# Redesigning a minibinder against phenylalanyl-tRNA synthetase subunit beta

The target was phenylalanyl-tRNA synthetase subunit beta from Mycoplasmatota.

Target sequence: MAIFFNLNSTFKNTKIVYFDTSVKKTTKTVYDDMVVFSDNDNNVHSINLLNQKVKKGEKTFGILGIKQVNKIINMLLKHNAEYTLKNLEHFVIGKIIERKVHPKSDKLFVLKVDFGNCQKQIVTNTTYTLTDKYFTFCLPGSITANGLEIVEGKVMNEESNGMLCSTESLGLEADKYPEFKDGFFNELREEQKEEYKGKVIWKIIPELINN

Starting binder sequence: SLYYGLTKKQVKKLAFLLKAGAGFFGMTEQEVLEDPEVFNELARRFSKIFKVSEDNIKKLLRIIVQ

Predicted starting complex, target first:
């Protein structure tokens, strides 16, 4: 999947598509239909798509569906078959299995989050991120709706490999998703929440997918 | 006004547009501030979007990157 921004308010008929924000942007390659940002090994960070028709009222942020992603991959590989794109899952439901106060700040908390196939340490300033609760997390390689690139790193010398998603992170209106404030829909039964663990948030919020 | 002619919500939108505009040029926000051609181009476009002077936009962009 890929994350997109509609830039039409600034650059007419232009979209940015993000694949992996953890790639270091050392190389800019200009083609007639796109601009590719990559590292020196053809690992793609993002692509500017040029001459993209944008409908009135089209969202500024969203997730590209597999058909649009495959179209972009085909366009890219026609220019240079050596490009590599990762198919990352950017916004994933996880269960908090451990929560402790940060060693260096009593306003920060170190979470251990279980995604089913892996566990990640995430530092947060939130107080409601309690053990045994389920939330959506922005994972490394993602970008939020307000333009924050999420990468592996440290927060006051503790590893933090993701961030708690909010409605703002996903470009959602808080009033339309009041239950999202606690990081997962309260209407779901616990067994349903466990079934979604390790899955992308658009399994619950399909309107995040743009076609 | 307190925000050089923009509301608090508009300043948040400007901050996003700077991040996205920097991304369009393959730059960090700091690199944008240090590149007069890109900085002036973005400020001109943002001035049209928010209907405030380019000078006010430039002042806000410098504050946002701090």
């Amino acid at each position: 999947m890929a994350i997109f921004f509609n830039l039409n308010s600034t650059f007419k008929n232009t979209k940015i598509v993000y694949f992996d924000t953890s790639v270091k942007k050392t190389t800019k390659t200009v083609y007639d239909d796109m601009v590719v940002f990559s590292d020196n090994d053809n690992n793609v960070h993002s692509i500017n798509l040029l001459n993209q028709k944008v409908k009135k009222g089209e969202k500024t942020f969203g997730i590209l569906g597999i058909k649009q992603v495959n179209k972009i991959i085909n366009m890219l590989l026609k220019h240079n078959a050596e490009y590599t794109l990762k198919n990352l899952e950017h916004f994933v439901i996880g269960k908090i299995i451990e929560r402790k106060v940060h060693p260096k700040s009593d306003k920060l908390f170190v979470l251990k989050v279980d995604f089913g196939n892996c566990q990640k340490q995430i530092v947060t300033n939130t107080t409601y991120t309690l053990t045994d609760k389920y939330f959506t997390f922005c994972l490394p390689g993602s970008i939020t709706a307000n333009g924050l690139e999420i990468v592996e790193g440290k927060v006051m010398n503790e590893e933090s490999n993701g961030m708690l998603c909010s409605t703002e992170s996903l470009g959602l209106e808080a009033d339309k998703y009041p239950e999202f404030k606690d990081g997962f829909f309260n209407e779901l039964r616990e067994e349903q929440k466990e079934e979604y663990k390790g899955k992308v948030i658009w399994k619950i919020i399909p309107e995040l997918i743009n076609n | 006004s307190l925000y050089y002619g923009l509301t608090k919500k508009q300043v948040k939108k400007l901050a996003f547009l700077l991040k996205a505009g920097a991304g369009f040029f393959g730059m960090t926000e700091q690199e944008v501030l240090e590149d007069p051609e890109v900085f002036n181009e973005l400020a001109r476009r943002f001035s049209k979007i928010f209907k405030v002077s380019e000078d006010n936009i430039k002042k806000l962009l410098r504050i946002i990157v701090q």

All structures and binding changes described here came from computational prediction, with nothing measured at the bench.

Step 1. L60A, in the binder's fourth helix, was predicted to boost binding. Neither leucine nor alanine made steady contact with the target, but binder F46 began to pack against target T10. The smaller side chain may have let the helices settle differently. This design became the incumbent, the base for further changes.

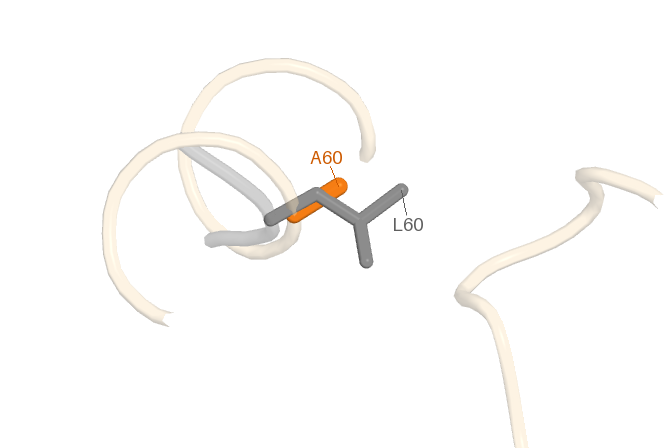
L60A, with no target residue near enough to draw; close-ups show old side chains in gray, new ones in orange and target residues in blue. Only one of the repeated predictions is pictured each time, with dashes for its possible hydrogen bonds; the description keeps to bonds found in a majority of the models.

Step 2. F16Y, in helix 1, was predicted to diminish binding and was dropped. Phenylalanine had rested against target F5, A145 and N146, whereas tyrosine kept only F5, and binder I49 came away from target S9. The added hydroxyl was probably hard to accommodate at this site.

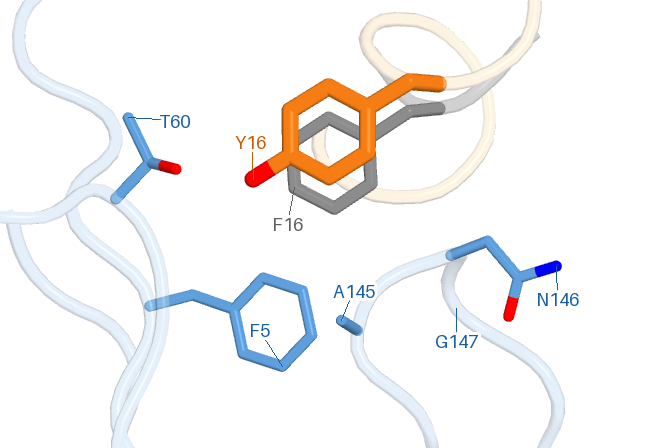
F16Y beside target F5, A145, N146 and G147.

Step 3. F16H/K19F/F24M, all in helix 1, sharply diminished predicted binding. In the incumbent, F16 lay against target F5, A145 and N146, K19 against target G147, and F24 against target L7, F11, T14 and N48. The variant could not be placed reliably on the target, and no single change could be blamed.

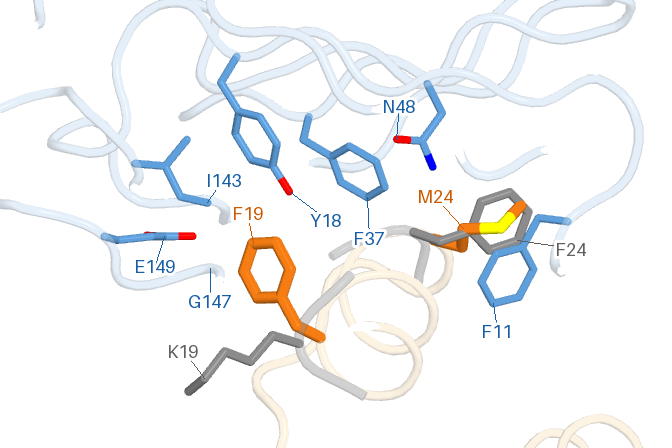
F24M and K19F with target F11, Y18, N48 and G147.

Step 4. L17K, in helix 1, left predicted binding about the same. Leucine had only grazed target S9 and T10, while lysine hydrogen-bonded to S9. However, binder F24 stopped packing against target N48, and binder I49 against target S9, which may have cancelled the gain. The incumbent stayed.

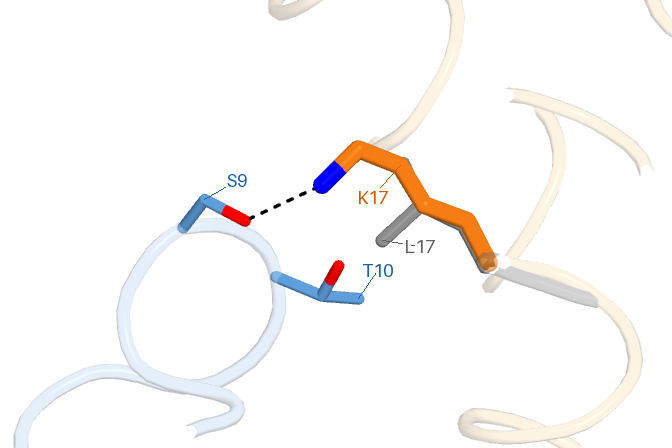
L17K next to target S9 and T10.

Step 5. L17E made little difference to predicted binding and was not kept. Glutamate hydrogen-bonded to target S9 and T10, which leucine had merely brushed, and binder I49 gained contact with T10. Such bonds compete with water, so they may have brought little net benefit.

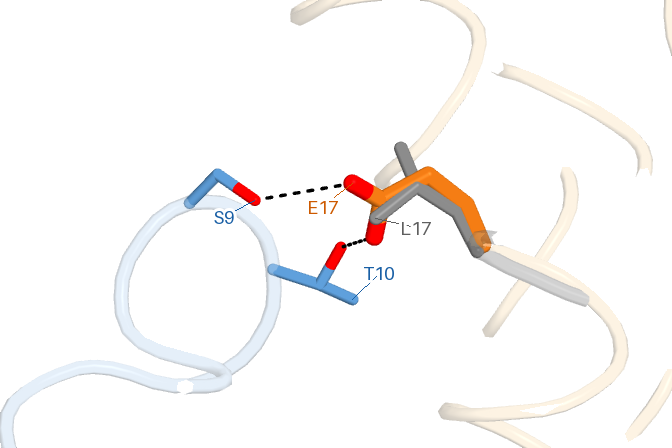
L17E next to target S9 and T10.

Step 6. F16Y/L17Y/F25H, all in helix 1, was predicted to diminish binding. As in step 2, Y16 held only target F5, and binder I49 lost target S9. Y17 engaged the target no more than leucine had, and H25 only skimmed target F11 and F37, where phenylalanine had packed against F11. F16Y could have explained the decline alone, so the others' share was unclear.

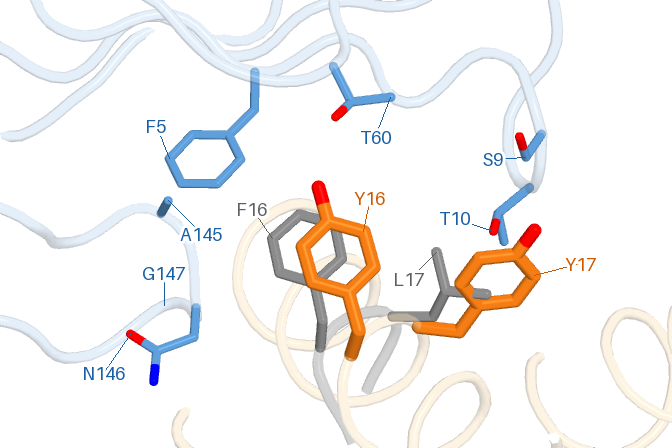
F16Y and L17Y with target F5, S9, T10 and N146.

Step 7. F25M was predicted to diminish binding greatly. Phenylalanine had sat at the end of helix 1 against target F11, and with methionine no dependable binding arrangement emerged. A flexible side chain was apparently a poor substitute for the flat aromatic ring, though both are hydrophobic.

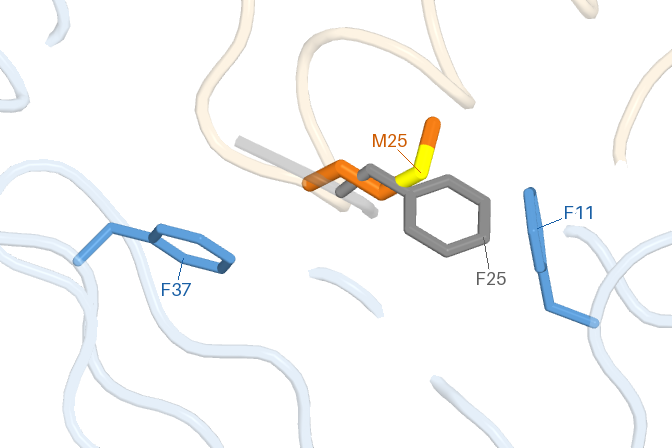
F25M near target F11 and F37.

Step 8. A20M/M27K/I63L was predicted to boost binding greatly and became the incumbent. In helix 1, A20 had scarcely reached target F5, L7 and I16, whereas methionine packed against target F5, L7 and Y18. Binder F16 meanwhile lost target A145. Loop residue 27 gave up a faint contact with target K25, and residue 63, in helix 4, had no steady contact before or after. Better filling of a hydrophobic patch by M20 was a plausible explanation, but that change was never tested alone.

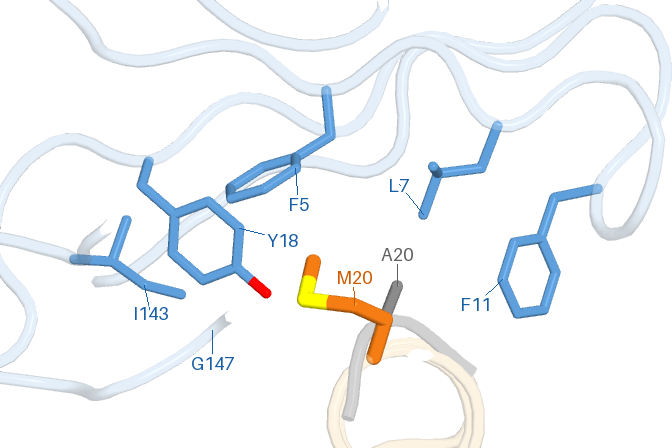
A20M among target F5, L7, F11 and Y18.

Step 9. K12L, in helix 1, strongly diminished predicted binding and was discarded. Lysine had formed a salt bridge with target E168, while the uncharged leucine found no lasting partner. The positive charge may have mattered, or leucine may have been too greasy for this spot.

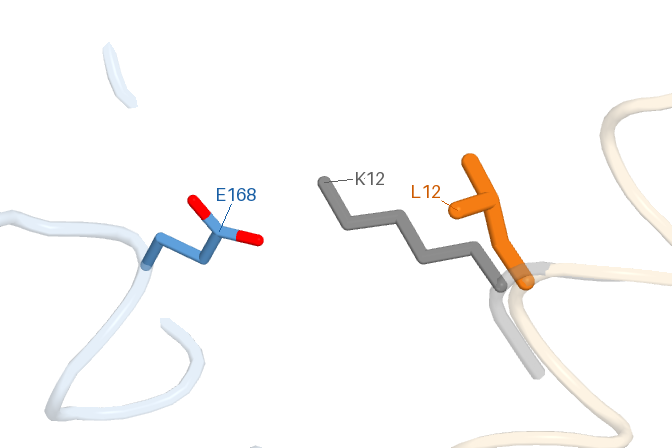
K12L with target E168.

Step 10. K19Q was predicted to diminish binding by a wide margin. Glutamine preserved lysine's packing against target G147 and even added a hydrogen bond to its backbone, so the contacts did not explain the result. Loss of the positive charge was one possible cause.

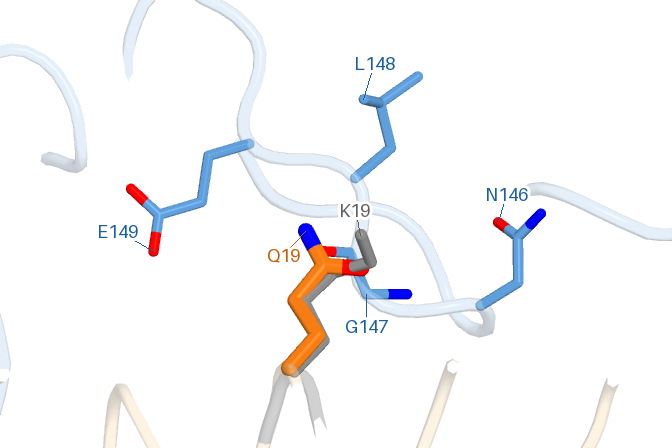
K19Q alongside target N146, G147, L148 and E149.

Step 11. With F16L/L42M/R45A, predicted binding diminished steeply. In this incumbent, F16 had contacted target F5, L7, N146 and G147. From helix 3, L42 had leaned on target F11, and R45 had packed against target T10 and hydrogen-bonded to its backbone. The variant's position was uncertain, perhaps because both helices' contacts were disturbed at once.

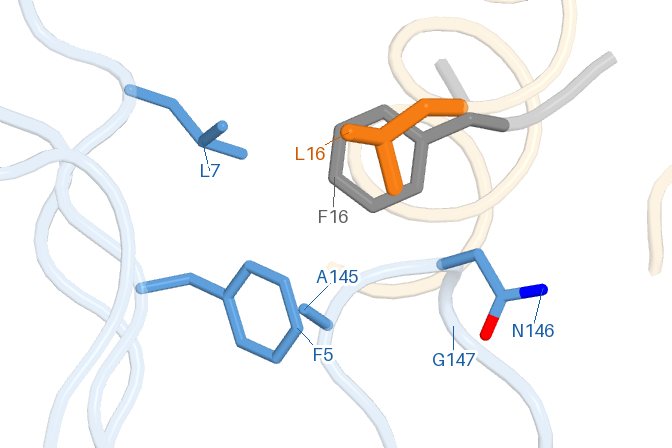
F16L with target F5, L7, N146 and G147.

Step 12. F25M, now on the step 8 incumbent, was again predicted to diminish binding greatly. Here phenylalanine only lightly touched target K28 and F37. Methionine made a backbone hydrogen bond to K28, but binder K12 lost its salt bridge to target E168. The ring seemed to matter more than its light contacts suggested.

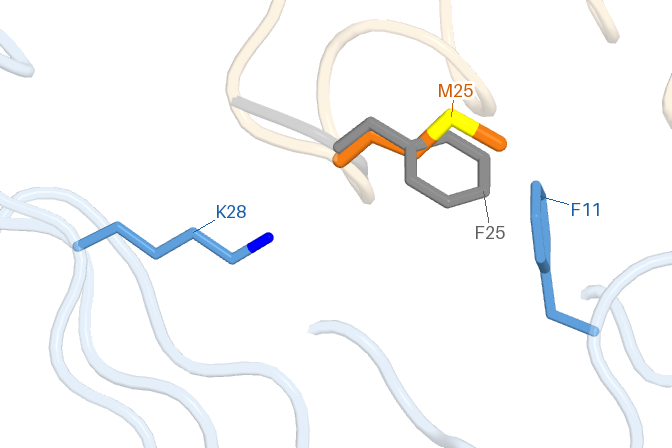
F25M near target F11 and K28.

Step 13. G21V, in helix 1, was predicted to diminish binding. Valine packed against target F11, which glycine had hardly reached, and binder M20 gained target G147, but binder L42 lost its hold on F11. The added bulk may have displaced a more useful contact.

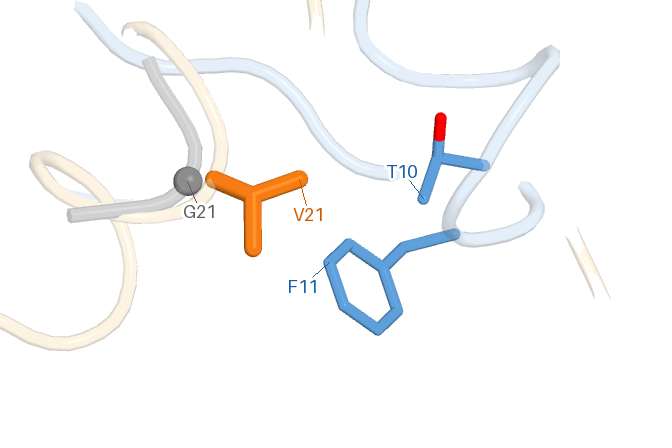
G21V beside target T10 and F11.

Step 14. G26K, in the loop after helix 1, severely diminished predicted binding. Glycine had just brushed target K25 and F37, and the variant could not be positioned with confidence. The turn may have needed glycine's backbone freedom, or the lysine may have been crowded or repelled near target K25 and K28.

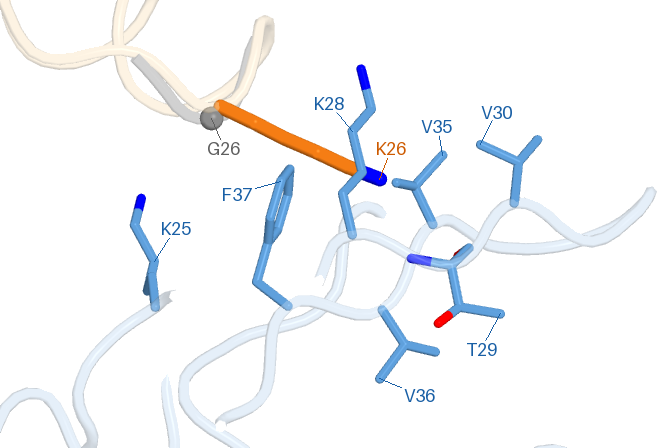
G26K, overlaid on the earlier design's pose, with target K25, K28 and F37.

Step 15. G21Y/F25L/G26Q was predicted to diminish binding heavily, so the incumbent stood. The original residues had made only glancing contacts, G21 with target F11 and the others around target K25, K28 and F37. No reliable complex emerged. This echoed the single changes at these positions without showing which mattered most.

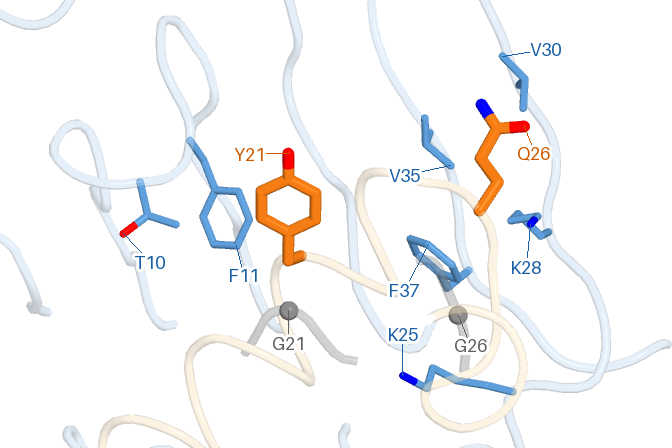
G21Y and G26Q with target F11, K25, K28 and F37.

Step 16. L17K, retried on the step 8 incumbent, was predicted to boost binding and was carried forward. Lysine replaced a faint contact with target T10 by a hydrogen bond to target S9. Unlike in step 4, binder F24 kept its packing against target N48, which may explain the different outcome. Binder K12 lost its salt bridge to target E168, suggesting that this bridge was not the whole story in steps 9 and 12.

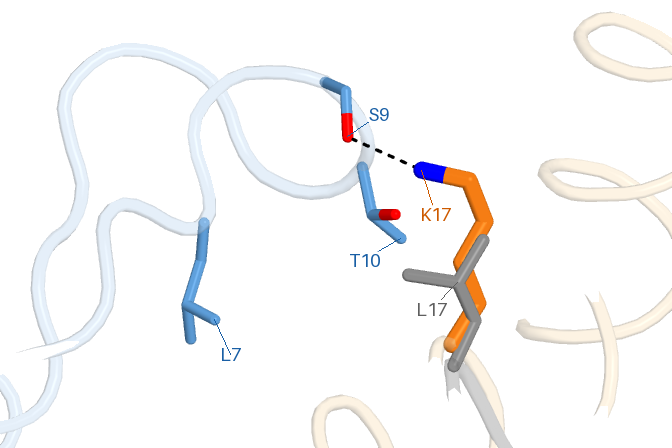
L17K with target L7, S9 and T10.

Step 17. F16L/K19N/R45Y greatly diminished predicted binding. F16 had rested on target F5 and N146, K19 on target G147, and R45 on target T10 and F11, with a hydrogen bond to the T10 backbone. The variant had no trustworthy placement, so the costs of losing the ring at 16 and the positive charges could not be separated.

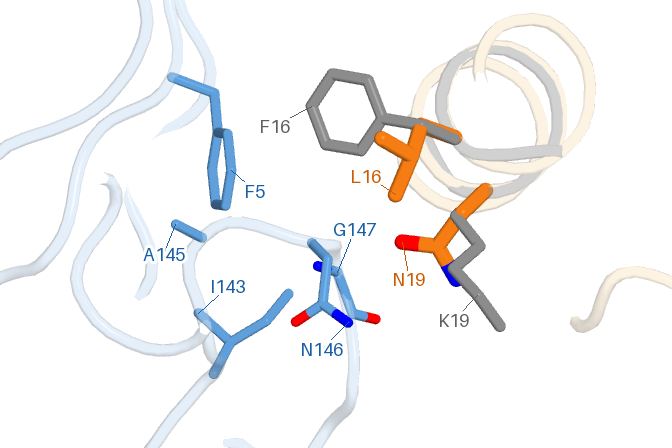
F16L and K19N, overlaid on the earlier design's pose, with target F5, N146 and G147.

Step 18. F24L/F25M/L42Q was predicted to diminish binding and was set aside. L24 kept phenylalanine's contacts and added target I16, but M25 and Q42 no longer packed against target F11. Binder K17 also shifted its hydrogen bond from target S9 to T10. Looser packing around F11 was a likely cause, though the changes were not separated here.

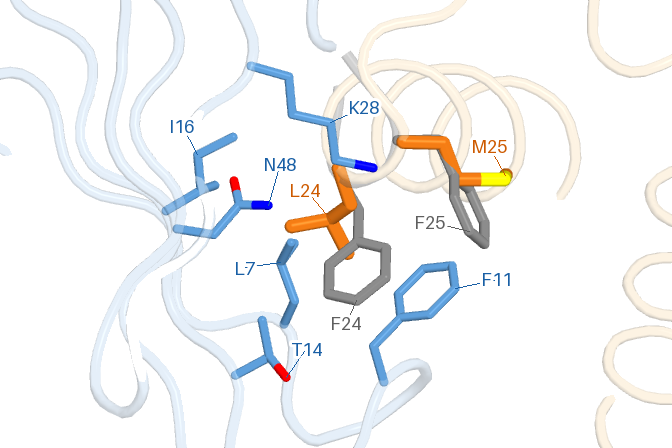
F24L and F25M among target L7, F11, T14, I16, K28 and N48.

The best design was the step 16 incumbent. It carried L17K/A20M/M27K/L60A/I63L, which together were predicted to boost binding greatly over the start.

Final binder sequence: SLYYGLTKKQVKKLAFKLKMGAGFFGKTEQEVLEDPEVFNELARRFSKIFKVSEDNIKKALRLIVQ

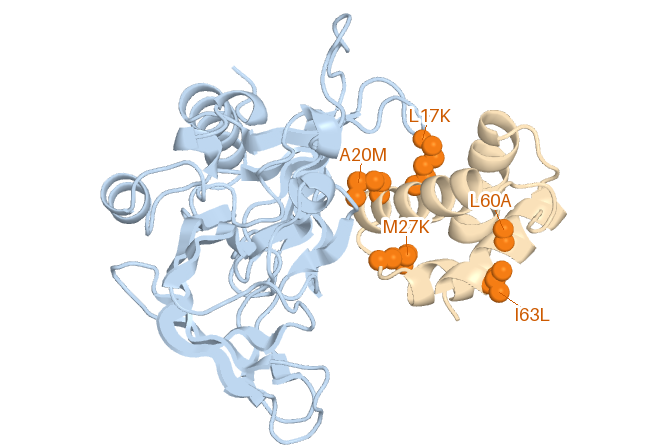
The final complex, with the target in pale blue, the binder in pale orange and side chains that differ from the start as orange spheres.

Against this target, the predictions favored a hydrophobic face on helix 1: phenylalanine at 16 against target F5 and N146, methionine at 20 against target F5 and L7, and phenylalanine at 25 beside target F11. Binder F24 covered target L7, F11 and T14 and made a backbone hydrogen bond to target N48, though its ring was never shown to be essential. Alongside that face they favored lysines, at 12, at 19 against target G147 and, once A20M/M27K/I63L was present, at 17 near target S9. Helix 3 completed the interface, with L42 on target F11, R45 bonding to the backbone of target T10, and F46 and I49 packing against that threonine. Away from the interface, alanine was preferred to leucine at binder position 60.

The predictions argued against swapping binder F16 or F25 even for similar residues, replacing binder K12 or K19 with neutral ones, and adding bulk at binder G21 or G26. They favored keeping the packing around target F5 and F11 intact over trading it for new contacts.